# Side-chain substitutions at a minibinder interface

The target was the reverse transcriptase zinc-binding domain-containing protein from Lolium multiflorum.

Target sequence: MLAIRGWPHDPLCPLCLRAPETAEHLCKECPFTMAIWNQIKSWDNDDIIDTSHDYSSTSEWWDAMISGKTNKDQNRSSGRFLYVLWNAWKERNRRIFTARRLTYLEVADITREDILQRDRAINGFGPAIPAEPD

Starting binder sequence: WYAVGIYLDFVKEEKEMFKEVKEIAKNSKDKEDGKALVKVFKRDAKEFETILASLVKRLIIEKKKEQ

Predicted starting complex, target first:
């Protein structure tokens, strides 16, 4: 019925074409999403998101990224996590429902801008990075 | 409310994407293919939103434990 539209009858992820597409794959396992993560980490100065451990589920990974951290670090971890997932989801939809596609670098750039804008809006009182000694 | 704000932005953008999917469905030659596109998008979007909502709830619970 929908064999040529990709998603419903195509078992392969439209981002990586290497594994069956599930929400868990898109969020946690997909090499495309992992490439976005690695690019984000190369731009960040810290290692707030652990991409080297093979968590059993997206929820387990999320819990590990937010447990036992300060409120500031929880915000940084959760924001990066959510924006990466969201932008991977948008690119997945773009590839399924349109003729357009972005590279993982382009998606990562959009994701980084989302993160920076959100961080600025939220951190008005706690300077995220003091540039000068007081 | 940091994560809730991010979630609400996602819901808003999803509504815009749904409009595009509806337009694609209207242009489908096969009426059943158009219906299937809308149905697949709705199912997958709801699944994705459920995942995001679950994550936000977990963060809220975790923040209440801190201090």
């Amino acid at each position: 019925m929908l064999a040529i539209r990709g998603w419903p009858h195509d078992p392969l992820c439209p981002l990586c074409l290497r594994a069956p597409e599930t929400a868990e794959h898109l969020c946690k396992e997909c090499p495309f999403t992992m490439a976005i993560w690695n690019q984000i980490k190369s731009w960040d100065n810290d290692d707030i998101i652990d991409t080297s451990h093979d968590y059993s589920s997206t929820s387990e990974w999320w819990d590990a990224m937010i447990s036992g951290k300060t409120n500031k670090d929880q915000n940084r971890s959760s924001g990066r996590f959510l924006y990466v997932l969201w932008n991977a989801w948008k690119e997945r939809n773009r590839r399924i429902f349109t003729a357009r596609r972005l590279t993982y670098l382009e998606v990562a750039d959009i994701t980084r801008e989302d993160i920076l804008q959100r961080d600025r809006a939220i951190n008005g009182f706690g300077p995220a990075i003091p540039a000068e000694p007081d | 409310w940091y994560a809730v704000g991010i979630y609400l932005d996602f819901v808003k953008e999803e509504k815009e994407m749904f409009k595009e999917v509806k337009e694609i469905a209207k242009n489908s030659k096969d009426k059943e293919d158009g219906k299937a596109l809308v149905k697949v998008f709705k199912r997958d979007a709801k699944e994705f939103e459920t995942i995001l909502a679950s994550l936000v709830k977990r963060l809220i619970i975790e923040k209440k434990k801190e201090q």

No binding measurements entered this work, and every structure and outcome was a computed prediction.

## The aromatic face and its margins

The first variant changed binder methionine 17 to leucine and aspartate 44 to serine. Predicted affinity held, and the starting design remained the parent sequence. Leu17 lay against target Asn93, as methionine had. Ser44 gave up contact with target Trp7 and exchanged a salt bridge to target Arg92 for a hydrogen bond, suggesting that a charge was dispensable here.

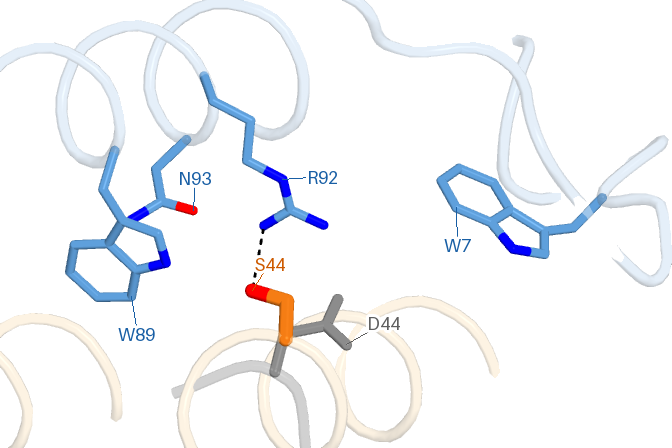
Aspartate 44 to serine, with the old side chain in gray, the new in orange, and target Trp7, Trp89, Arg92 and Asn93 in blue. Throughout, dashed lines are the polar contacts of just the one model drawn; the description keeps to bonds found in a majority of the models.

The variant combining phenylalanine 10 to methionine with aspartate 33 to glutamate, set against the parent sequence, was a roughly equivalent predicted binder and was not kept. On the first helix, Met10 covered the same target residues as the ring, Leu82, Tyr83 and Trp86. Binder Glu33 formed no lasting contact.

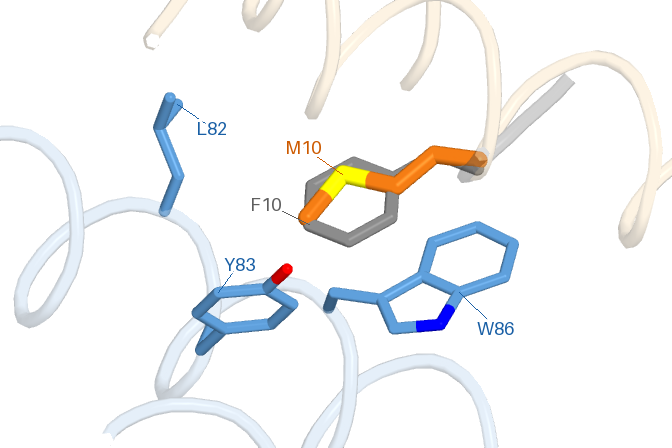
Phenylalanine 10 to methionine, with target Leu82, Tyr83 and Trp86.

For aspartate 9 to leucine with phenylalanine 10 to valine, the predicted change in binding was negligible, and neither was retained. Binder Leu9 lost the salt bridge to target Arg118, and the shorter Val10 reached only target Trp86. New contacts from binder Glu14 to target Trp86 and Trp89 may have compensated.

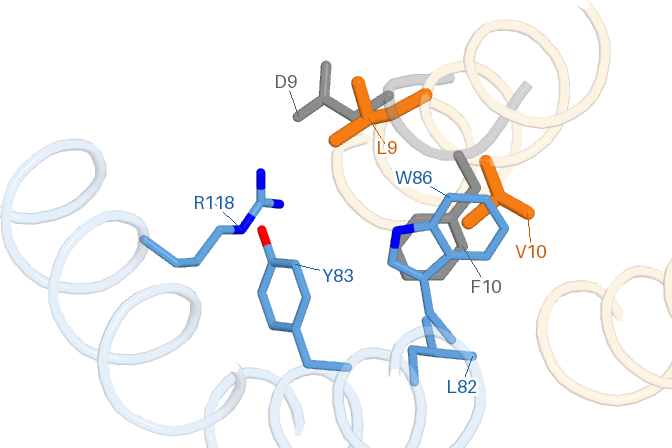
Phenylalanine 10 to valine and aspartate 9 to leucine, with target Leu82, Tyr83, Trp86 and Arg118.

The finding for glutamate 20 to aspartate with alanine 36 to tyrosine was that modelled binding held steady, so the parent sequence stood. Binder position 20 gave up only a marginal contact with target Arg100, while Tyr36 reached target Ala3 without evident net benefit.

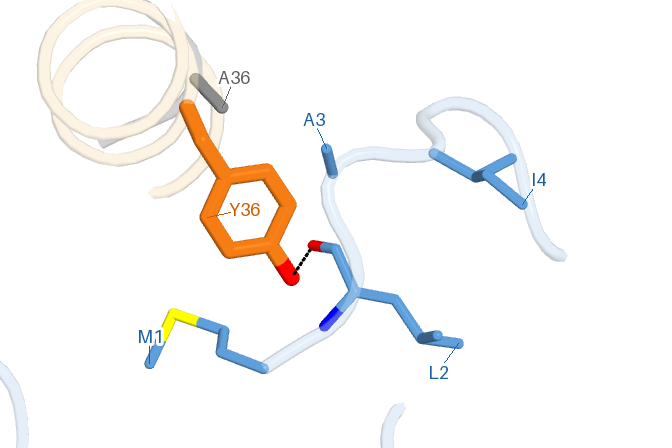
Alanine 36 to tyrosine, with target Met1, Leu2, Ala3 and Ile4.

As a result of changing valine 40 to asparagine, predicted affinity increased, and this variant became the parent sequence. The local contacts did not explain the gain: valine had rested on target Trp7, whereas asparagine had no stable partner. Elsewhere, binder Ile6, Glu14 and Phe48 gained contacts with target Gly79, Trp89 and Cys27, respectively, so the helices may have settled more favorably.

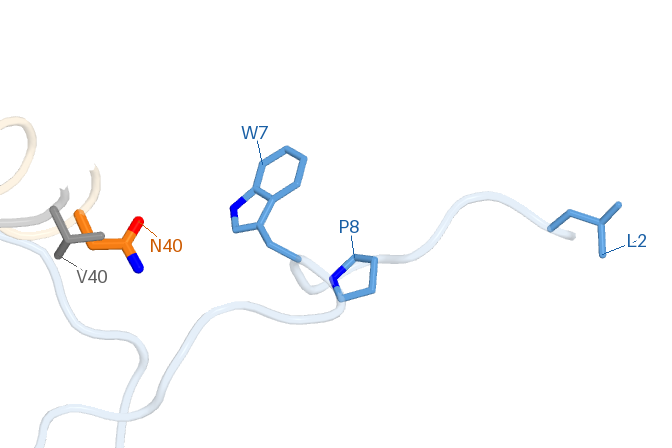
Valine 40 to asparagine, with target Leu2, Trp7 and Pro8.

## The central helical surface and nearby charges

A variant carrying tyrosine 2 to phenylalanine, glutamate 13 to methionine and aspartate 44 to tyrosine was a far weaker predicted binder than the parent sequence and was dropped. Each substitution removed a polar interaction with the target: respectively, the hydrogen bond to Asp119 and the salt bridges to Lys90 and Arg92. Binder Tyr44 spread onto target Glu21, Thr22, Ala23 and Leu26, apparently without compensating. The individual effects could not be separated.

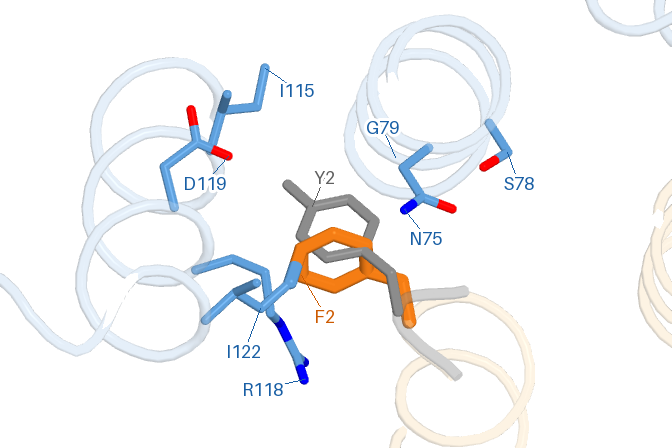
Tyrosine 2 to phenylalanine, with target residues including Asn75, Gly79, Arg118, Asp119 and Ile122.

For phenylalanine 10 to valine with glutamate 47 to glutamine, the computed change in binding was a decrease, and the parent sequence was kept. Binder Gln47 stayed against target Ala23 but lost the hydrogen bond to its backbone. Val10 still touched target Trp86, although binder Ile6 and Asp9 no longer did. Valine had been tolerated earlier, but in a different background, so either substitution could have been responsible.

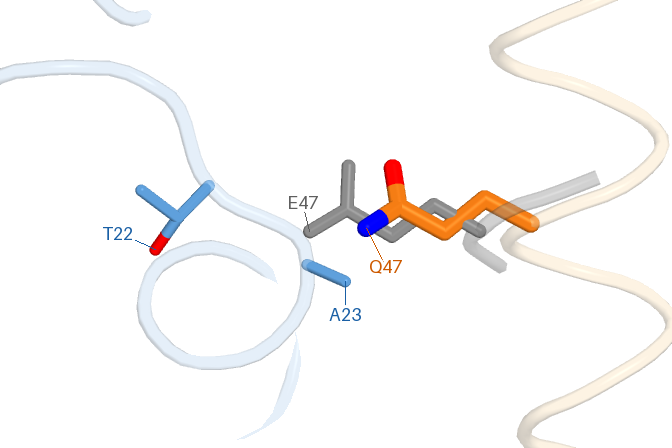
Glutamate 47 to glutamine, with target Thr22 and Ala23.

The result for glycine 5 to glutamate was that predicted binding held steady, and it was not adopted. Glutamate formed a salt bridge with target Arg118, which glycine had only grazed. The cost of drawing both charges out of water may have offset their attraction.

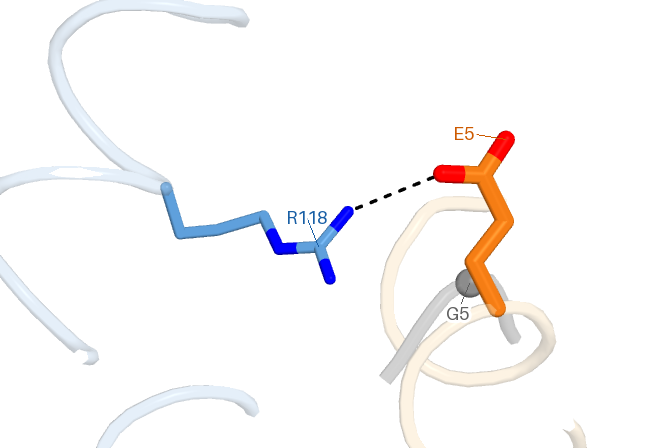
Glycine 5 to glutamate, with target Arg118.

After the changes of phenylalanine 48 to tryptophan, isoleucine 51 to alanine and arginine 58 to methionine, predicted affinity decreased, and none was retained. Along the binder's second helix, Trp48 gained target Ala23 but lost Trp86, while Ala51 surrendered most of the packing against target Ala23 and Cys27. Met58 kept arginine's neighbors but could not form its salt bridge to target Asp63, which now lay near the like-charged binder Glu62.

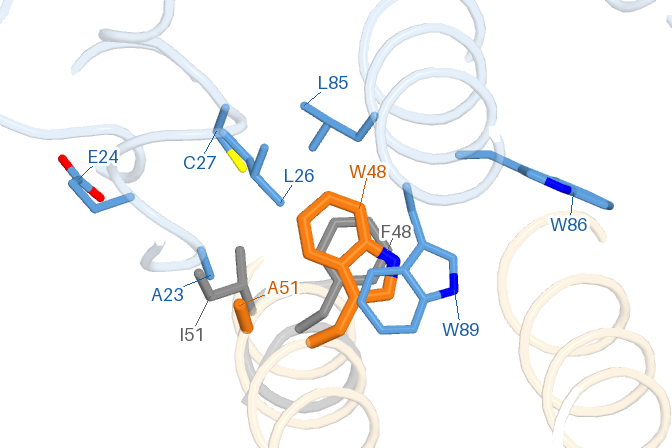
Phenylalanine 48 to tryptophan and isoleucine 51 to alanine, with target residues including Ala23, Cys27, Leu85, Trp86 and Trp89.

The isoleucine 6 to leucine variant, compared with the parent sequence, was a weaker predicted binder and was set aside. Leucine kept target Leu82 and Tyr83 but lost Gly79, Trp86 and Arg118, and the hydrogen bonds from binder Tyr2 and Glu14 also disappeared. Because the two residues are isomers, the site appeared to depend on side-chain shape rather than hydrophobicity alone.

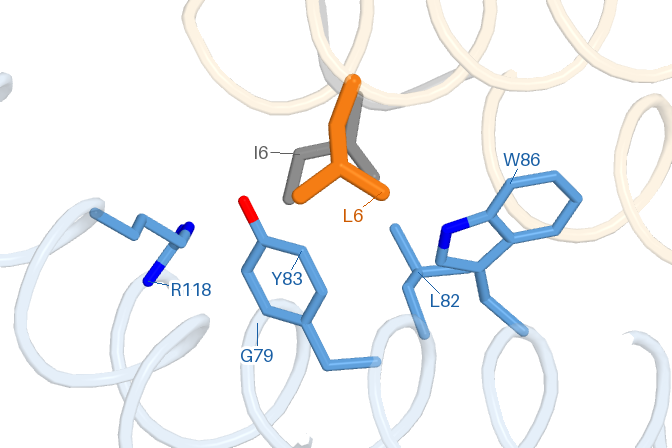
Isoleucine 6 to leucine, with target Gly79, Leu82, Tyr83, Trp86 and Arg118.

For phenylalanine 10 to methionine, methionine 17 to leucine and alanine 36 to tryptophan together, the modelled change in binding was a decrease, and the parent sequence stood. Binder Met10 added target Leu82 and Tyr83, but binder Ile6 and Asp9 lost target Trp86. Leu17 met target Asn93 instead of Phe97, and Trp36 reached target Pro8. The lost packing against aromatic rings may have outweighed these additions.

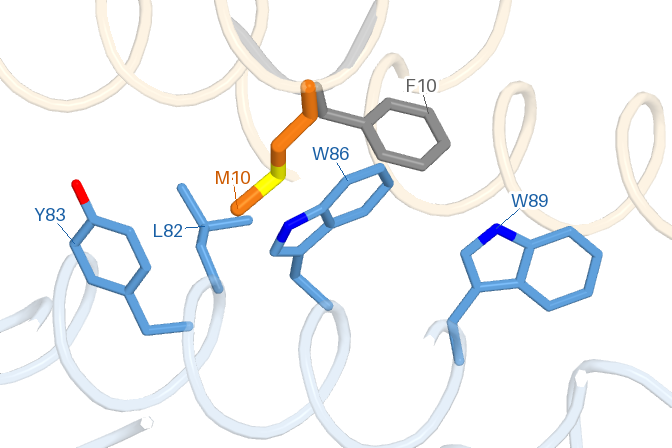
Phenylalanine 10 to methionine, with target Leu82, Tyr83, Trp86 and Trp89.

The outcome for phenylalanine 10 to methionine, glutamate 14 to lysine and glutamate 66 to asparagine was that predicted binding deteriorated, and the variant was discarded. The charge reversal at binder position 14 removed both packing and a hydrogen bond with target Trp89. Binder Ile6 and Asp9 again parted from target Trp86, while position 66 remained at the fringe of the interface.

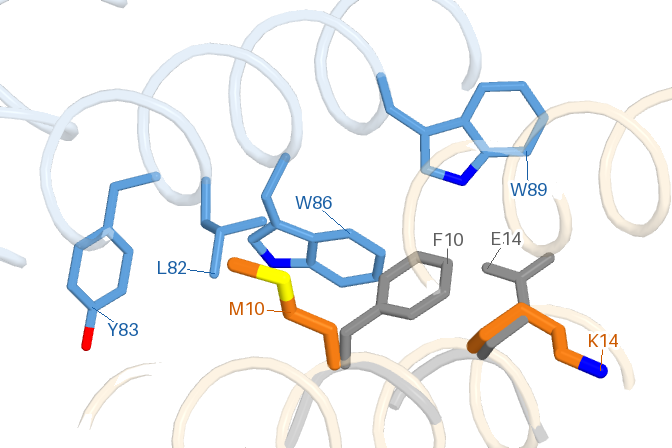
Phenylalanine 10 to methionine and glutamate 14 to lysine, with target Leu82, Tyr83, Trp86 and Trp89.

As a result of changing phenylalanine 10 to methionine, glutamate 14 to arginine and valine 56 to isoleucine, computed affinity fell, leaving the parent sequence unchanged. Arginine, like lysine, cannot accept a hydrogen bond from tryptophan, and the link to target Trp89 was lost. Binder Ile56 only skimmed target Leu82. Every replacement of Phe10 in this parent sequence had coincided with binder Ile6 and Asp9 leaving target Trp86, suggesting that the ring helped to seat the first helix.

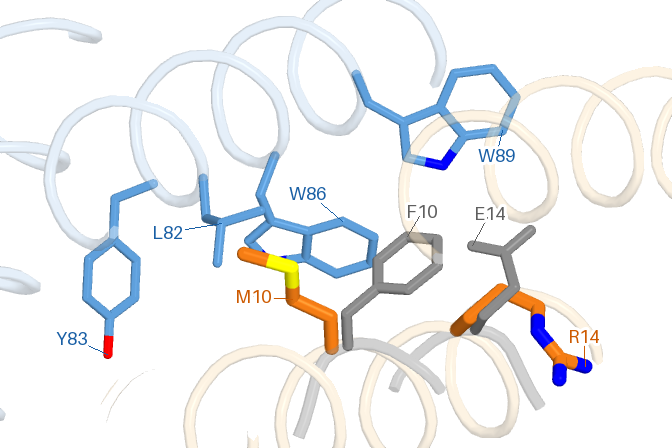
Phenylalanine 10 to methionine and glutamate 14 to arginine, with target Leu82, Tyr83, Trp86 and Trp89.

## Along the binder's second helix

The variant with alanine 36 to tryptophan, aspartate 44 to serine and lysine 63 to glutamine was a stronger predicted binder than the parent sequence and replaced it. Trp36 laid its broad ring against target Trp7 and Ile96. Ser44 hydrogen-bonded to target Trp89 and Arg92, giving up a salt bridge but removing a negative charge near target Glu21. Gln63 preserved hydrogen bonds to target Gln74 and Asn75, and binder Asn40 now bonded to target Arg92. Trp36 and Ser44 had each appeared in variants that brought no gain, and no single substitution could be credited.

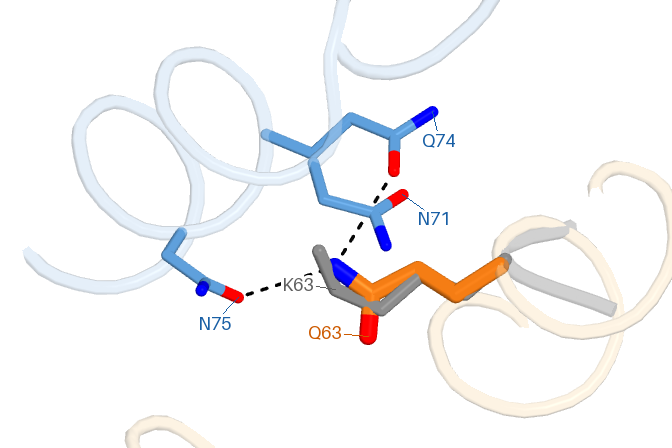
Lysine 63 to glutamine, with target Asn71, Gln74 and Asn75.

For phenylalanine 48 to arginine with lysine 64 to alanine, the predicted change in binding was a large decrease, and both were rejected. Binder Phe48 had occupied a hydrophobic site formed by target Cys27, Leu85, Trp86 and Trp89. Arginine retained only Trp89, and the binder shifted on the target. Since position 64 made no stable contact in either form, placing a charge in this site was the likelier cause.

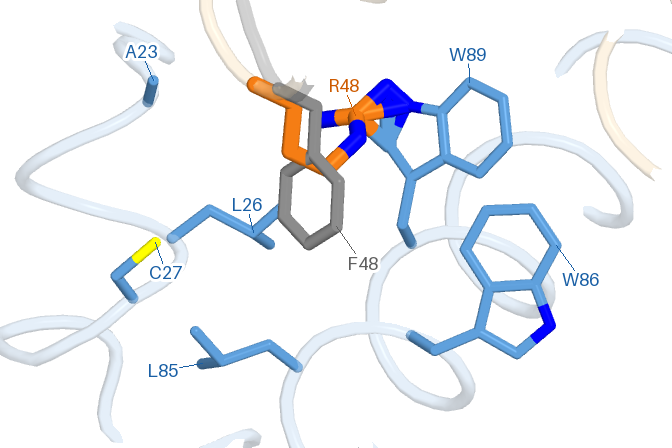
Phenylalanine 48 to arginine, with target Ala23, Leu26, Cys27, Leu85, Trp86 and Trp89.

The finding for asparagine 40 to tryptophan with isoleucine 51 to tyrosine was that modelled binding deteriorated sharply, and neither was kept. Both added contacts: Trp40 reached target Ile4, Pro11 and Ile96, and Tyr51 hydrogen-bonded to target Glu24 and Thr58. However, the hydrogen bonds from binder positions 40 and 44 to target Arg92 and Trp89, respectively, were lost, and binder Phe48 left target Trp86. The extra bulk may have disturbed the central fit.

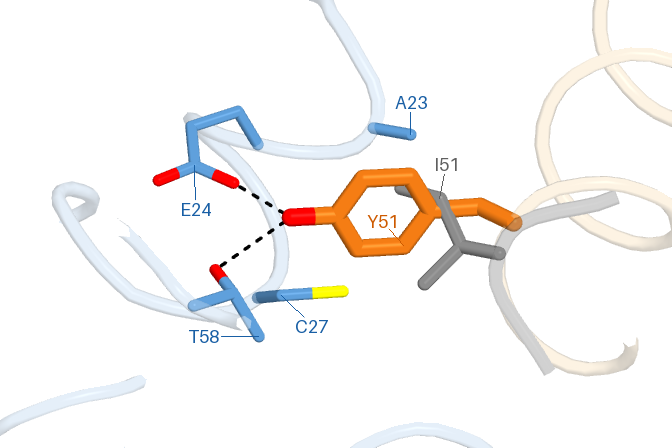
Isoleucine 51 to tyrosine, with target Ala23, Glu24, Cys27 and Thr58.

## The ends of the helices

Following the changes of aspartate 33 to tyrosine and glutamate 66 to asparagine, predicted affinity rose, and both entered the parent sequence. Binder Tyr33 rested against target Trp7, whereas aspartate had lacked a partner. At the other end of the helix, Asn66 turned glancing contacts into hydrogen bonds with target Asn71 and the backbone of Lys69. Either end, or both, could have supplied the gain.

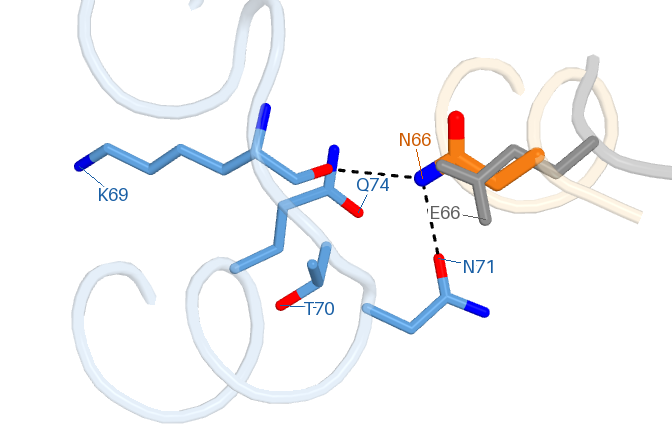
Glutamate 66 to asparagine, with target Lys69, Thr70, Asn71 and Gln74.

The variant combining tryptophan 1 to glutamine with tyrosine 2 to isoleucine, set against the parent sequence, was a stronger predicted binder and was adopted. Binder Ile2 kept target Asn75 and Ile122 and added Arg118. Gln1 only brushed target Asn75, but replaced a large hydrophobic group that had no stable partner on the target. Their contributions were not tested separately.

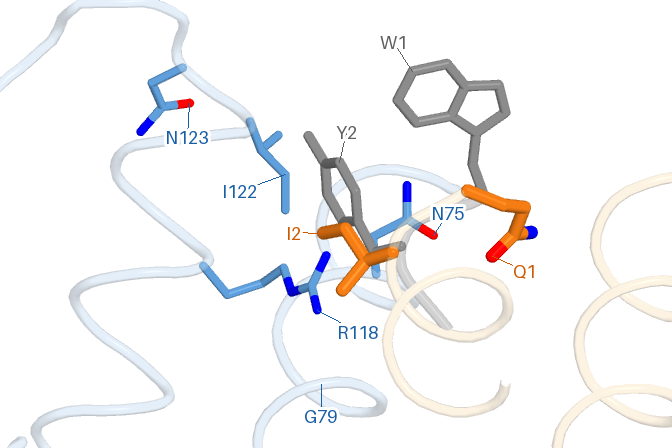
Tyrosine 2 to isoleucine and tryptophan 1 to glutamine, with target Asn75, Gly79, Arg118, Ile122 and Asn123.

## The interface as a whole

This last variant was the best overall and was predicted to bind far better than the starting design, through a confidently modelled interface. It carried Gln1, Ile2, Tyr33, Trp36, Asn40, Ser44, Gln63 and Asn66.

Final binder sequence: QIAVGIYLDFVKEEKEMFKEVKEIAKNSKDKEYGKWLVKNFKRSAKEFETILASLVKRLIIEQKKNQ

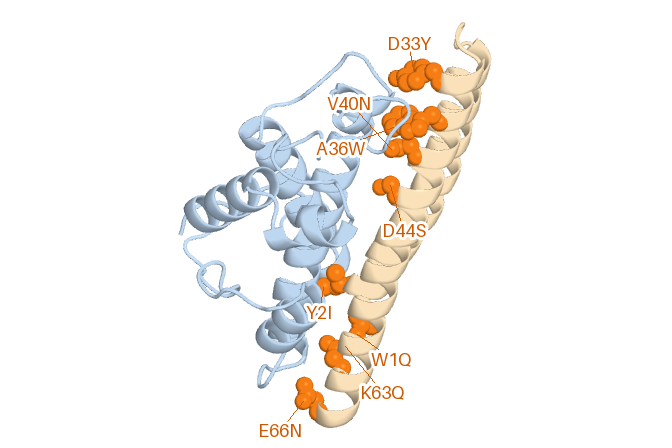
The final complex, with the target in pale blue, the binder in pale orange and the substituted side chains as orange spheres.

The predictions favored a closely fitted hydrophobic center around target Trp86 and Trp89, built from isoleucine at binder position 6 and phenylalanines at 10 and 48, with Ile51 alongside. Binder Met17, Val21, Ile24, Leu37 and Phe41 surrounded target Phe97, while binder Leu55 and Leu59 covered target Trp62, although of these only Met17 was varied. Salt bridges remained from binder Asp9, Glu13 and Arg58 to target Arg118, Lys90 and Asp63, respectively.

Near target Arg92, the predictions favored small, neutral, polar side chains at binder positions 40 and 44. Toward the edges, they favored aromatics at 33 and 36 against target Trp7, amides at 63 and 66 for the target segment from Lys69 to Asn75, and isoleucine at 2 beside a polar first residue.

They argued against leucine at binder position 6, arginine at 48, positive charge at 14, bulky rings at 40, 44 or 51, and the removal of several polar interactions at once. Apart from the preferences for Ile6 over leucine and Asn40 over valine, these were inferred from substitutions made in combination.